# Mutating a minibinder against a KilA-N domain-containing protein

The target is a KilA-N domain-containing protein from Comamonadaceae.

Target sequence: MRQDANGRYCLNDLHRAAMARGTATISQRPGTFMKRPETAALVAAIKKRCTGQCIDPVWTVKGGPQAEQGTFVSKTLVIAYAMWIDADFHLDVIEAFDSMQTASLGLWQQLQAAIAQEVESKVRASFGSHLMLERKKEKAPLLARIESLNAEIQPALPLH

Starting binder sequence: GRHLSRRERRKLREIERAQARLREDIEDALIDFIERYFAGREPVAVLLADVKRSGGEAPRRFFAEVARIL

Predicted starting complex, target first:
């Protein structure tokens, strides 16, 4: 796909490739995509999430050299367009996302367990300390979790 | 909360930057997938395996960075 000076991608190149692949029709051209209410809502959402100086997610070139003409869009809109014109690609993106989310959930759970272990260690090391009282409110849910897990295994390991 | 210390605000900004890197890495992986998919020169199963691998590495790196920040 051609890119403009701001790194936006030409949807017309993608449509041409998809037609050559046999997975898009002439009724799925970029202009039709851009007229959809769903696309307008997505463009508005992209603009709303911008927290500083941002390029416009859409730029249309109608004049000048024909090789420079086209509808140029941000990465998010390229992905949305590809999903709209090709149902198999849409499913592949969902499958890839589900795979990444499953891996991320496991890592997130491990991080929460590591935080709980660190809180427990600091509470034990600080017995009798004034600082221990100020941190109890933050640590109590984690300590309750640890005690619950210990109770589940205590019949097999009588350590206490 | 509203009563974040200077250290906590610094950590939050570092986490926000890590989130931005994660989004960029995932988006870049999907653009590469789109270009190769519609070019029609490679088996889709190979391309899908590549995007799953590249996209799965980005979350792992993100959560490792958050653990280091905290």
């Amino acid at each position: 796909m051609r890119q403009d000076a701001n790194g936006r991608y030409c949807l017309n190149d993608l449509h041409r490739a998809a037609m050559a692949r046999g997975t898009a029709t002439i009724s799925q051209r970029p202009g039709t995509f851009m007229k959809r209410p769903e696309t307008a809502a997505l463009v508005a959402a992209i603009k709303k999430r911008c927290t500083g100086q941002c390029i416009d997610p859409v730029w249309t070139v109608k004049g000048g050299p024909q090789a420079e003409q086209g509808t140029f869009v941000s990465k998010t809109l390229v992905i949305a367009y590809a999903m709209w014109i090709d149902a198999d690609f849409h499913l592949d993106v969902i499958e890839a996302f589900d795979s990444m989310q499953t891996a991320s959930l496991g890592l997130w759970q491990q991080l929460q367990a590591a935080i709980a272990q660190e809180v427990e260690s600091k509470v034990r090391a600080s017995f009798g300390s004034h600082l221990m009282l100020e941190r109890k409110k933050e640590k109590a849910p984690l300590l309750a979790r640890i005690e619950s897990l210990n109770a589940e295994i205590q019949p097999a390991l009588p350590l206490h | 909360g509203r009563h974040l210390s200077r250290r906590e605000r610094r950590k939050l900004r570092e986490i926000e930057r890590a989130q931005a890197r994660l989004r960029e890495d995932i988006e870049d992986a999907l653009i590469d997938f789109i270009e190769r998919y519609f070019a029609g020169r490679e088996p889709v199963a190979v391309l899908l395996a590549d995007v799953k691998r590249s996209g799965g590495e980005a979350p792992r790196r993100f959560f490792a960075e958050v653990a280091r920040i905290l």

All structures and effects on binding described here come from computation, not experiment.

## The pockets facing the binder's first helix

The first mutant has phenylalanine in place of Ile34, a first-helix residue nestled among the target's Leu14, Val78, Ile79, Ala82 and Phe89. Predicted affinity is far lower, and no reliable binding arrangement emerges. The ring is probably too bulky for this hydrophobic pocket, and the starting design remains the template.

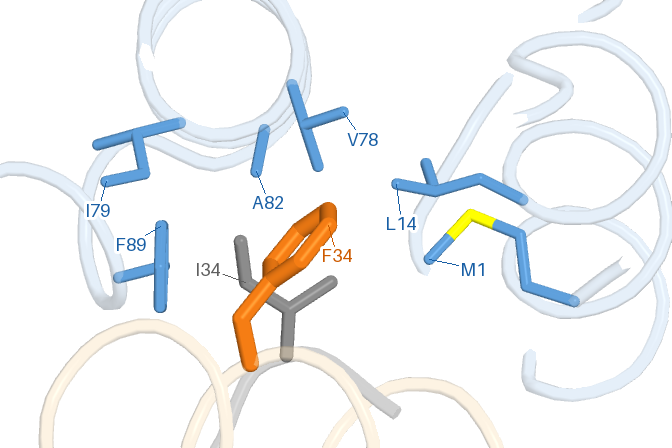
Phenylalanine (orange) in place of binder Ile34 (gray), with target residues in blue, including Leu14, Val78, Ile79, Ala82 and Phe89. The close-ups each come from a single predicted structure, whose polar contacts are dashed; the text follows the consensus of the predictions, so the two can differ.

One turn along, Phe38 lies against the target's Leu14, Ala18, Arg21, Ala82, Ile85 and Asp86. With histidine in its place, the modelled interface deteriorates sharply and the binder's placement becomes uncertain. A smaller, more polar ring likely suits these largely nonpolar surroundings poorly.

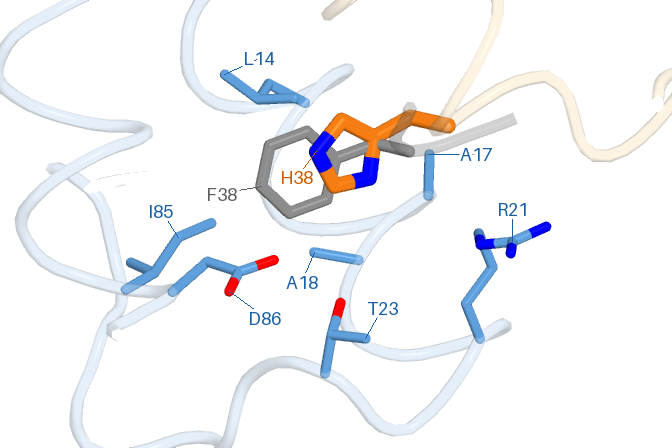
Histidine in place of Phe38, near target Leu14, Ala18, Arg21, Ile85 and Asp86.

Tryptophan in place of Phe38 puts a larger ring into the same pocket. This mutant is expected to be a much weaker binder, again without a trustworthy model of the complex. Aromatic character alone seems insufficient, so Phe38 stays.

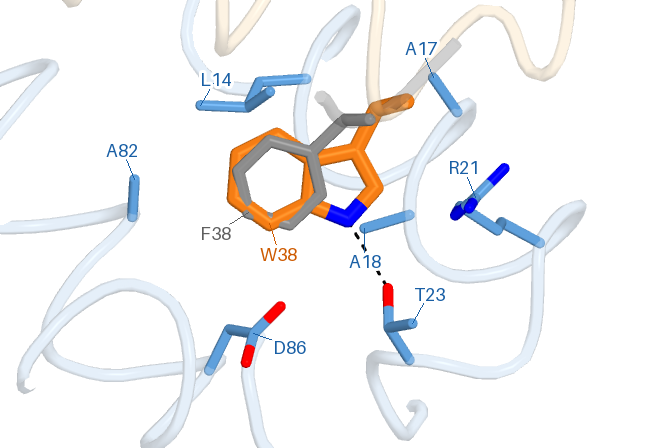
Tryptophan in place of Phe38, near target Leu14, Ala18, Arg21, Ala82 and Asp86.

## Contacts along both helices

Two mutations come together: leucine in place of Glu27, which hydrogen-bonds to the target's Thr76, and isoleucine in place of Gly56, a second-helix residue with no persistent target contact. The modelled interface improves, and this mutant becomes the template. Leu27 rests against the target's Lys75, while Ile56 grazes Ala103 and Leu107. Elsewhere, binder Glu24 gains a salt bridge to target Lys75, and binder Val66 meets target Leu111. Added nonpolar contact or a steadier helix without glycine could contribute, but neither mutation can be credited alone.

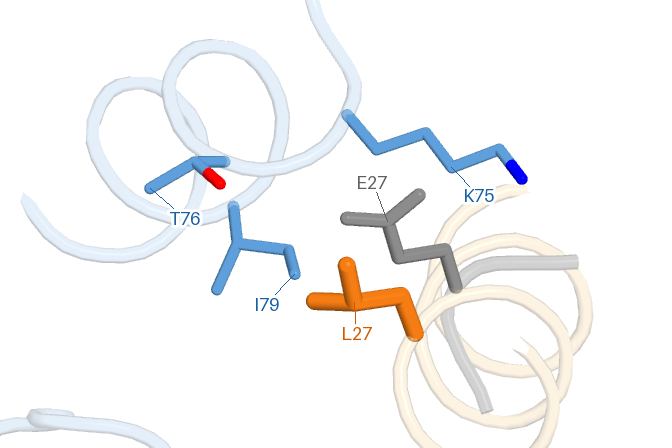
Leucine in place of Glu27, with target Lys75, Thr76 and Ile79.

Valine in place of Ile31 shortens a side chain that touches the target's Tyr9, Lys75 and Val78. The mutation is computed to be unfavorable. Valine keeps Tyr9 and Lys75 but loses Val78, suggesting that isoleucine's extra carbon fills useful space.

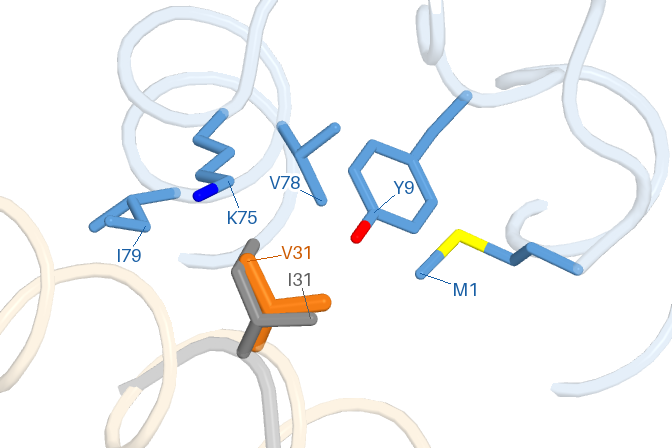
Valine in place of Ile31, with target Tyr9, Lys75, Val78 and Ile79.

Near the start of the first helix, Arg7 forms a salt bridge with the target's Glu138. Tyrosine in its place leaves predicted affinity about the same. Tyr7 instead lies against and hydrogen-bonds to target Lys122, and binder Phe63 gains target Ile153. The new contacts may offset the lost charge pair; the template keeps Arg7.

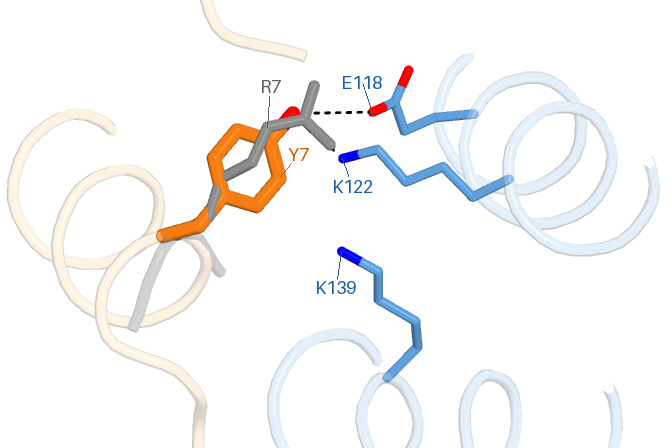
Tyrosine in place of Arg7, with the old binder overlaid on the new pose, beside target Glu118, Lys122 and Lys139.

Leucine in place of Ile26 rearranges a side chain that leans on the target's Met100. The modelled interface is comparable, and the template is unchanged. Leu26 has no lasting target contact, and binder Val66 loses target Leu111, so neither contact appears essential.

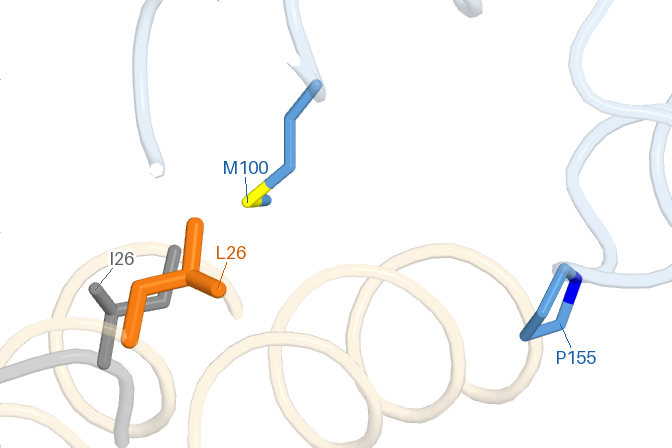
Leucine in place of Ile26, with target Met100 and Pro155.

Tryptophan in place of Phe38 returns in the current template, where the phenyl ring touches the target's Leu14, Ala18, Ala82, Ile85 and Asp86. Predicted affinity is lower. Tryptophan keeps those neighbors, adds Ala17, Arg21 and Phe89, and hydrogen-bonds to Thr23. However, binder Tyr37 loses its hydrogen bond to target Arg21 and its packing with Asp86 and Phe89. The larger ring apparently gains contacts at its neighbor's expense.

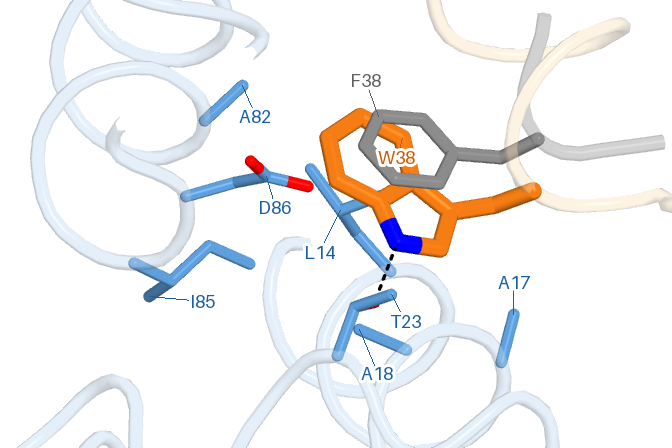
Tryptophan in place of Phe38, among target Leu14, Ala17, Ala18, Thr23, Ala82, Ile85 and Asp86.

## The face of the second helix

Ile56 only brushes the target's Ala103 and Leu107. Histidine in its place is computed to be strongly unfavorable, leaving no dependable binding arrangement. A polar ring may fit this nonpolar patch badly, although such light contacts hardly explain so large an effect.

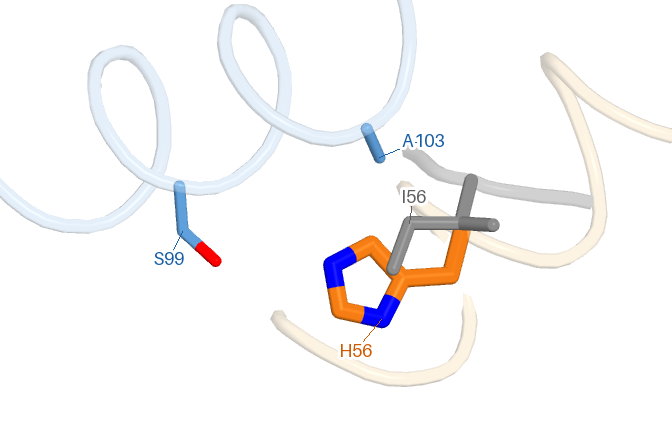
Histidine in place of Ile56, with target Ser99 and Ala103.

Next comes valine in place of Pro59, which sits within the second helix against the target's Ser104. This mutant is expected to be a stronger binder and becomes the template. Val59 makes only glancing contact with Ser104 and Leu107, but the binder shifts, and its Lys52 gains target Ser99. Because proline lacks a backbone amide hydrogen, replacing it may allow a more regular, better-seated helix.

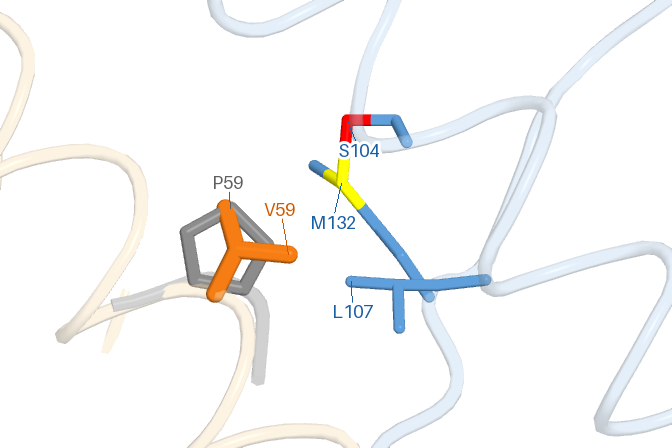
Valine in place of Pro59, with target Ser104, Leu107 and Met132.

Lys52 lies along the target's Glu95, Ala96 and Ser99, forming a salt bridge with Glu95. With glutamine in its place, predicted affinity is essentially unchanged. Gln52 retains Ala96 and Ser99, the binder moves, and its Gln19 reaches target Ile153. The salt bridge seems dispensable, though the template retains lysine.

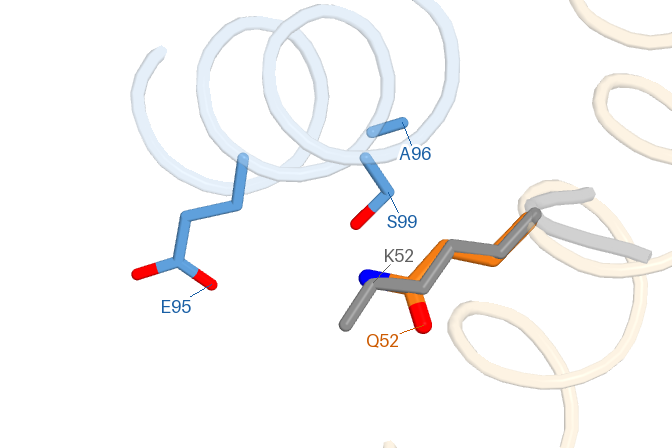
Glutamine in place of Lys52, with target Glu95, Ala96 and Ser99.

## The hydrophobic center and its flanks

Valine in place of Ile34 trims the side chain enclosed by the target's Leu14, Val78, Ile79, Ala82 and Phe89. The modelled interface improves, making this the new template. Val34 keeps only Leu14, Ala82 and Phe89, but the binder repositions. Its Ile31, Phe38 and Arg60 gain target Ile79, Phe89 and Leu107, respectively, while its Phe63 loses Leu111. A smaller residue plausibly lets its neighbors settle closer, consistent with the poor prediction for phenylalanine here.

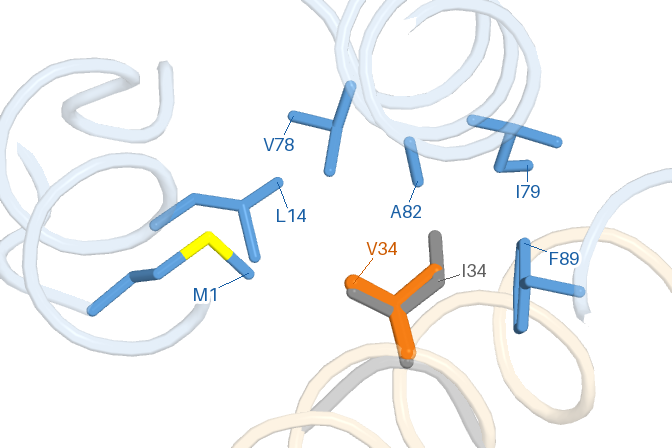
Valine in place of Ile34, among target Leu14, Val78, Ile79, Ala82 and Phe89.

Lys11, early in the first helix, rests on the target's Leu142. Threonine in its place is computed to be roughly neutral and is not carried forward. Thr11 still touches Leu142, and binder Phe63 regains target Leu111. This contact apparently needs neither a long side chain nor a charge.

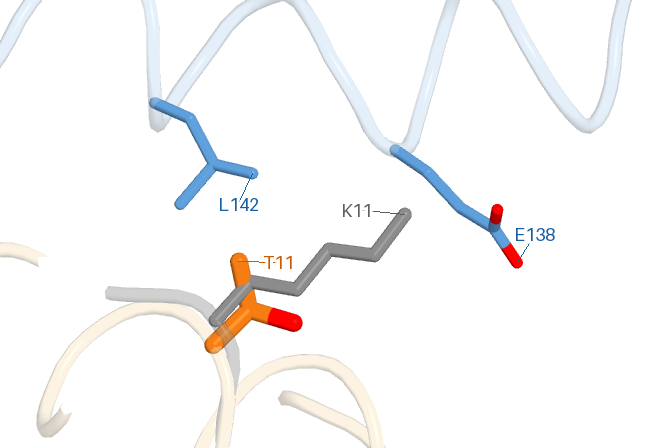
Threonine in place of Lys11, with target Glu138 and Leu142.

Aspartate in place of Gly55 adds a charge where the second helix skims the target's Met100. Predicted affinity is much lower. Asp55 finds no stable partner and the binder shifts, its Ile26, Ile31 and Phe33 losing target Met100, Ile79 and Asp92, respectively. Binder Phe63 regains target Leu111, but binder Lys11 approaches the like-charged target Lys122. There may be little room for a carboxylate beside the methionine.

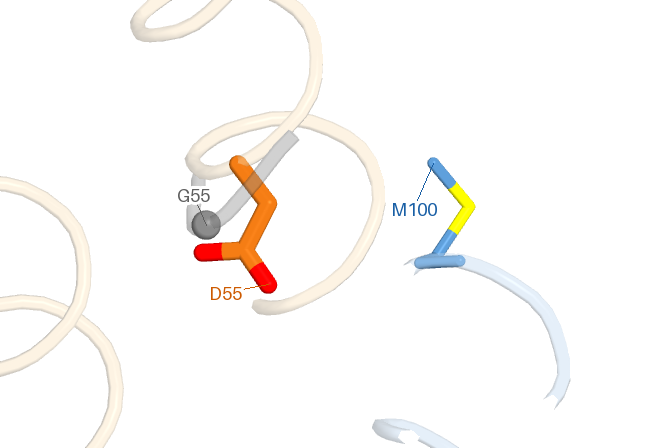
Aspartate in place of Gly55, with target Met100.

Phenylalanine in place of Gln19 alters a first-helix contact with the target's Leu149. The modelled interface deteriorates. Although binder Phe63 picks up target Leu111, Phe19 makes no consistent contact. The rigid ring may be unable to follow the surface as glutamine does.

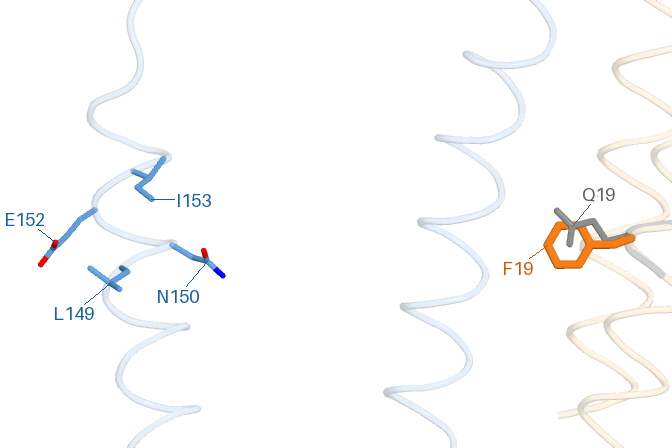
Phenylalanine in place of Gln19, with target Leu149, Asn150, Glu152 and Ile153.

Leu30 sits against the target's Ile79. With isoleucine in its place, the mutant is expected to bind about as well, and the template stands. Ile30 keeps Ile79 and adds Phe97, suggesting that either branching pattern suits this spot.

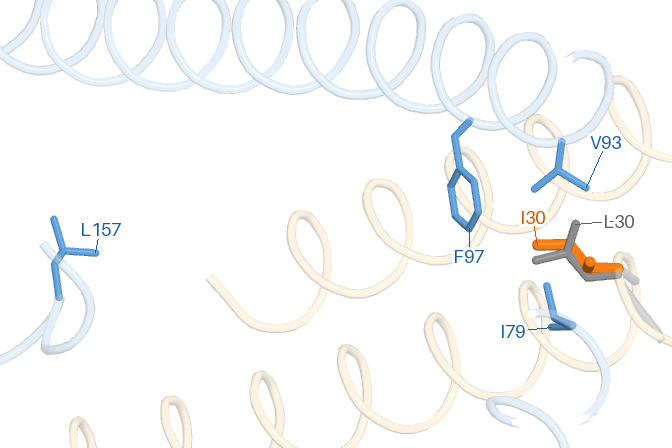
Isoleucine in place of Leu30, with target Ile79, Val93, Phe97 and Leu157.

Asparagine in place of Ile26 brings a polar group to the contact with the target's Met100. The mutation is computed to be unfavorable. Asn26 loses that contact, while binder Lys52 parts from target Glu95 and Ser99, breaking its salt bridge. Since leucine also lost Met100 without a penalty, the likelier cause is asparagine's polarity or weaker helix-forming tendency.

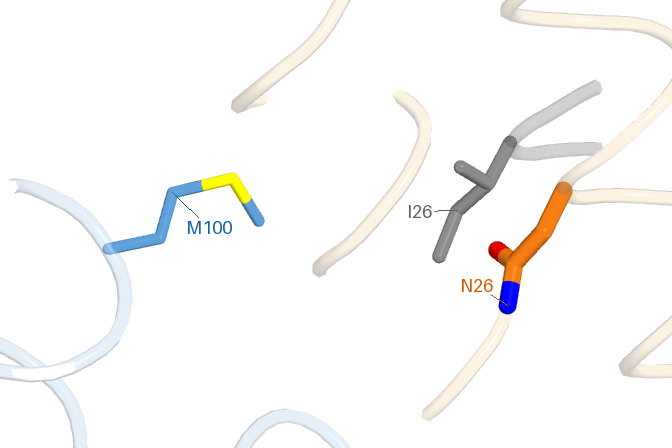
Asparagine in place of Ile26, with target Met100.

Ile56 now sits against the target's Ala103. Tyrosine in its place gives a mutant expected to be a weaker binder. Tyr56 reaches both Ala103 and Leu107, but the binder's Ile26 loses target Met100 and its Phe63 loses Ser104. As with histidine, a ring seems less suitable than a compact aliphatic side chain.

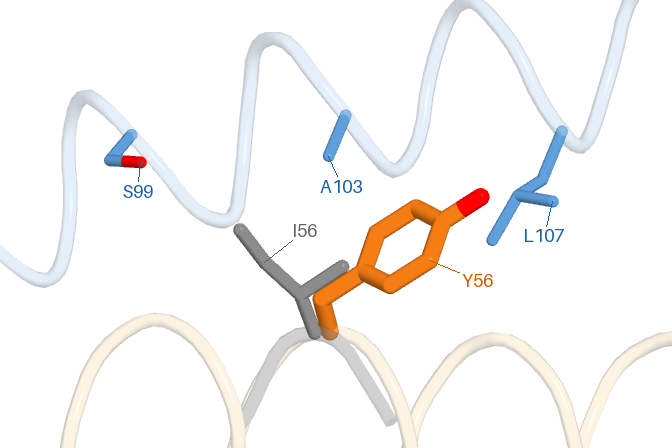
Tyrosine in place of Ile56, with target Ser99, Ala103 and Leu107.

## What the target asks of a binder

The best design carries Leu27, Val34, Ile56 and Val59. Its interface is modelled with confidence, and its predicted affinity is far higher than that of the starting design.

Final binder sequence: GRHLSRRERRKLREIERAQARLREDILDALIDFVERYFAGREPVAVLLADVKRSGIEAVRRFFAEVARIL

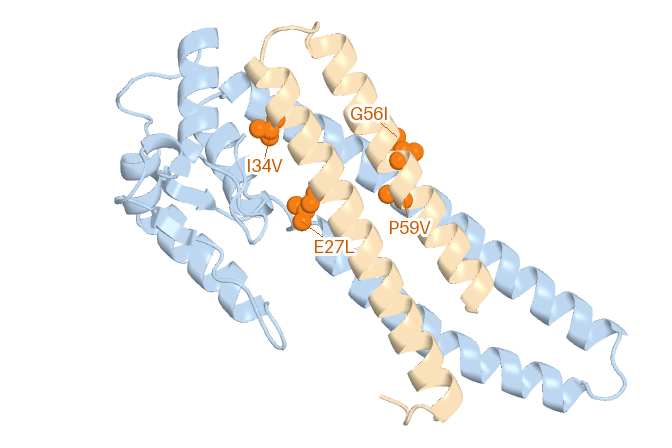
The final complex, with the target pale blue, the binder pale orange and side chains that differ from the start as orange spheres.

The predictions favor closely sized hydrophobic residues on the binder's first helix: isoleucine at 31 against target Tyr9, Val78 and Ile79, the smaller valine at 34 against Leu14, Ala82 and Phe89, and phenylalanine at 38 between Ala18, Ala82 and Ile85. Binder Tyr37 borders this core, hydrogen-bonding to target Arg21 and Asp86, while binder Glu24 and Asp28 pair with target Lys75. Positions 26 and 30 accept leucine or isoleucine.

On the second helix, the predictions favor glycine over aspartate at 55, isoleucine over polar rings at 56, and valine over proline at 59, facing the target's stretch from Met100 to Leu107. Binder positions 7, 11 and 52 tolerate the uncharged replacements tried. The models argue against rings at 19 and 34, valine at 31, asparagine at 26, and histidine or tryptophan at 38. Above all, they discourage extra bulk that gains contacts for one residue while disturbing those of others.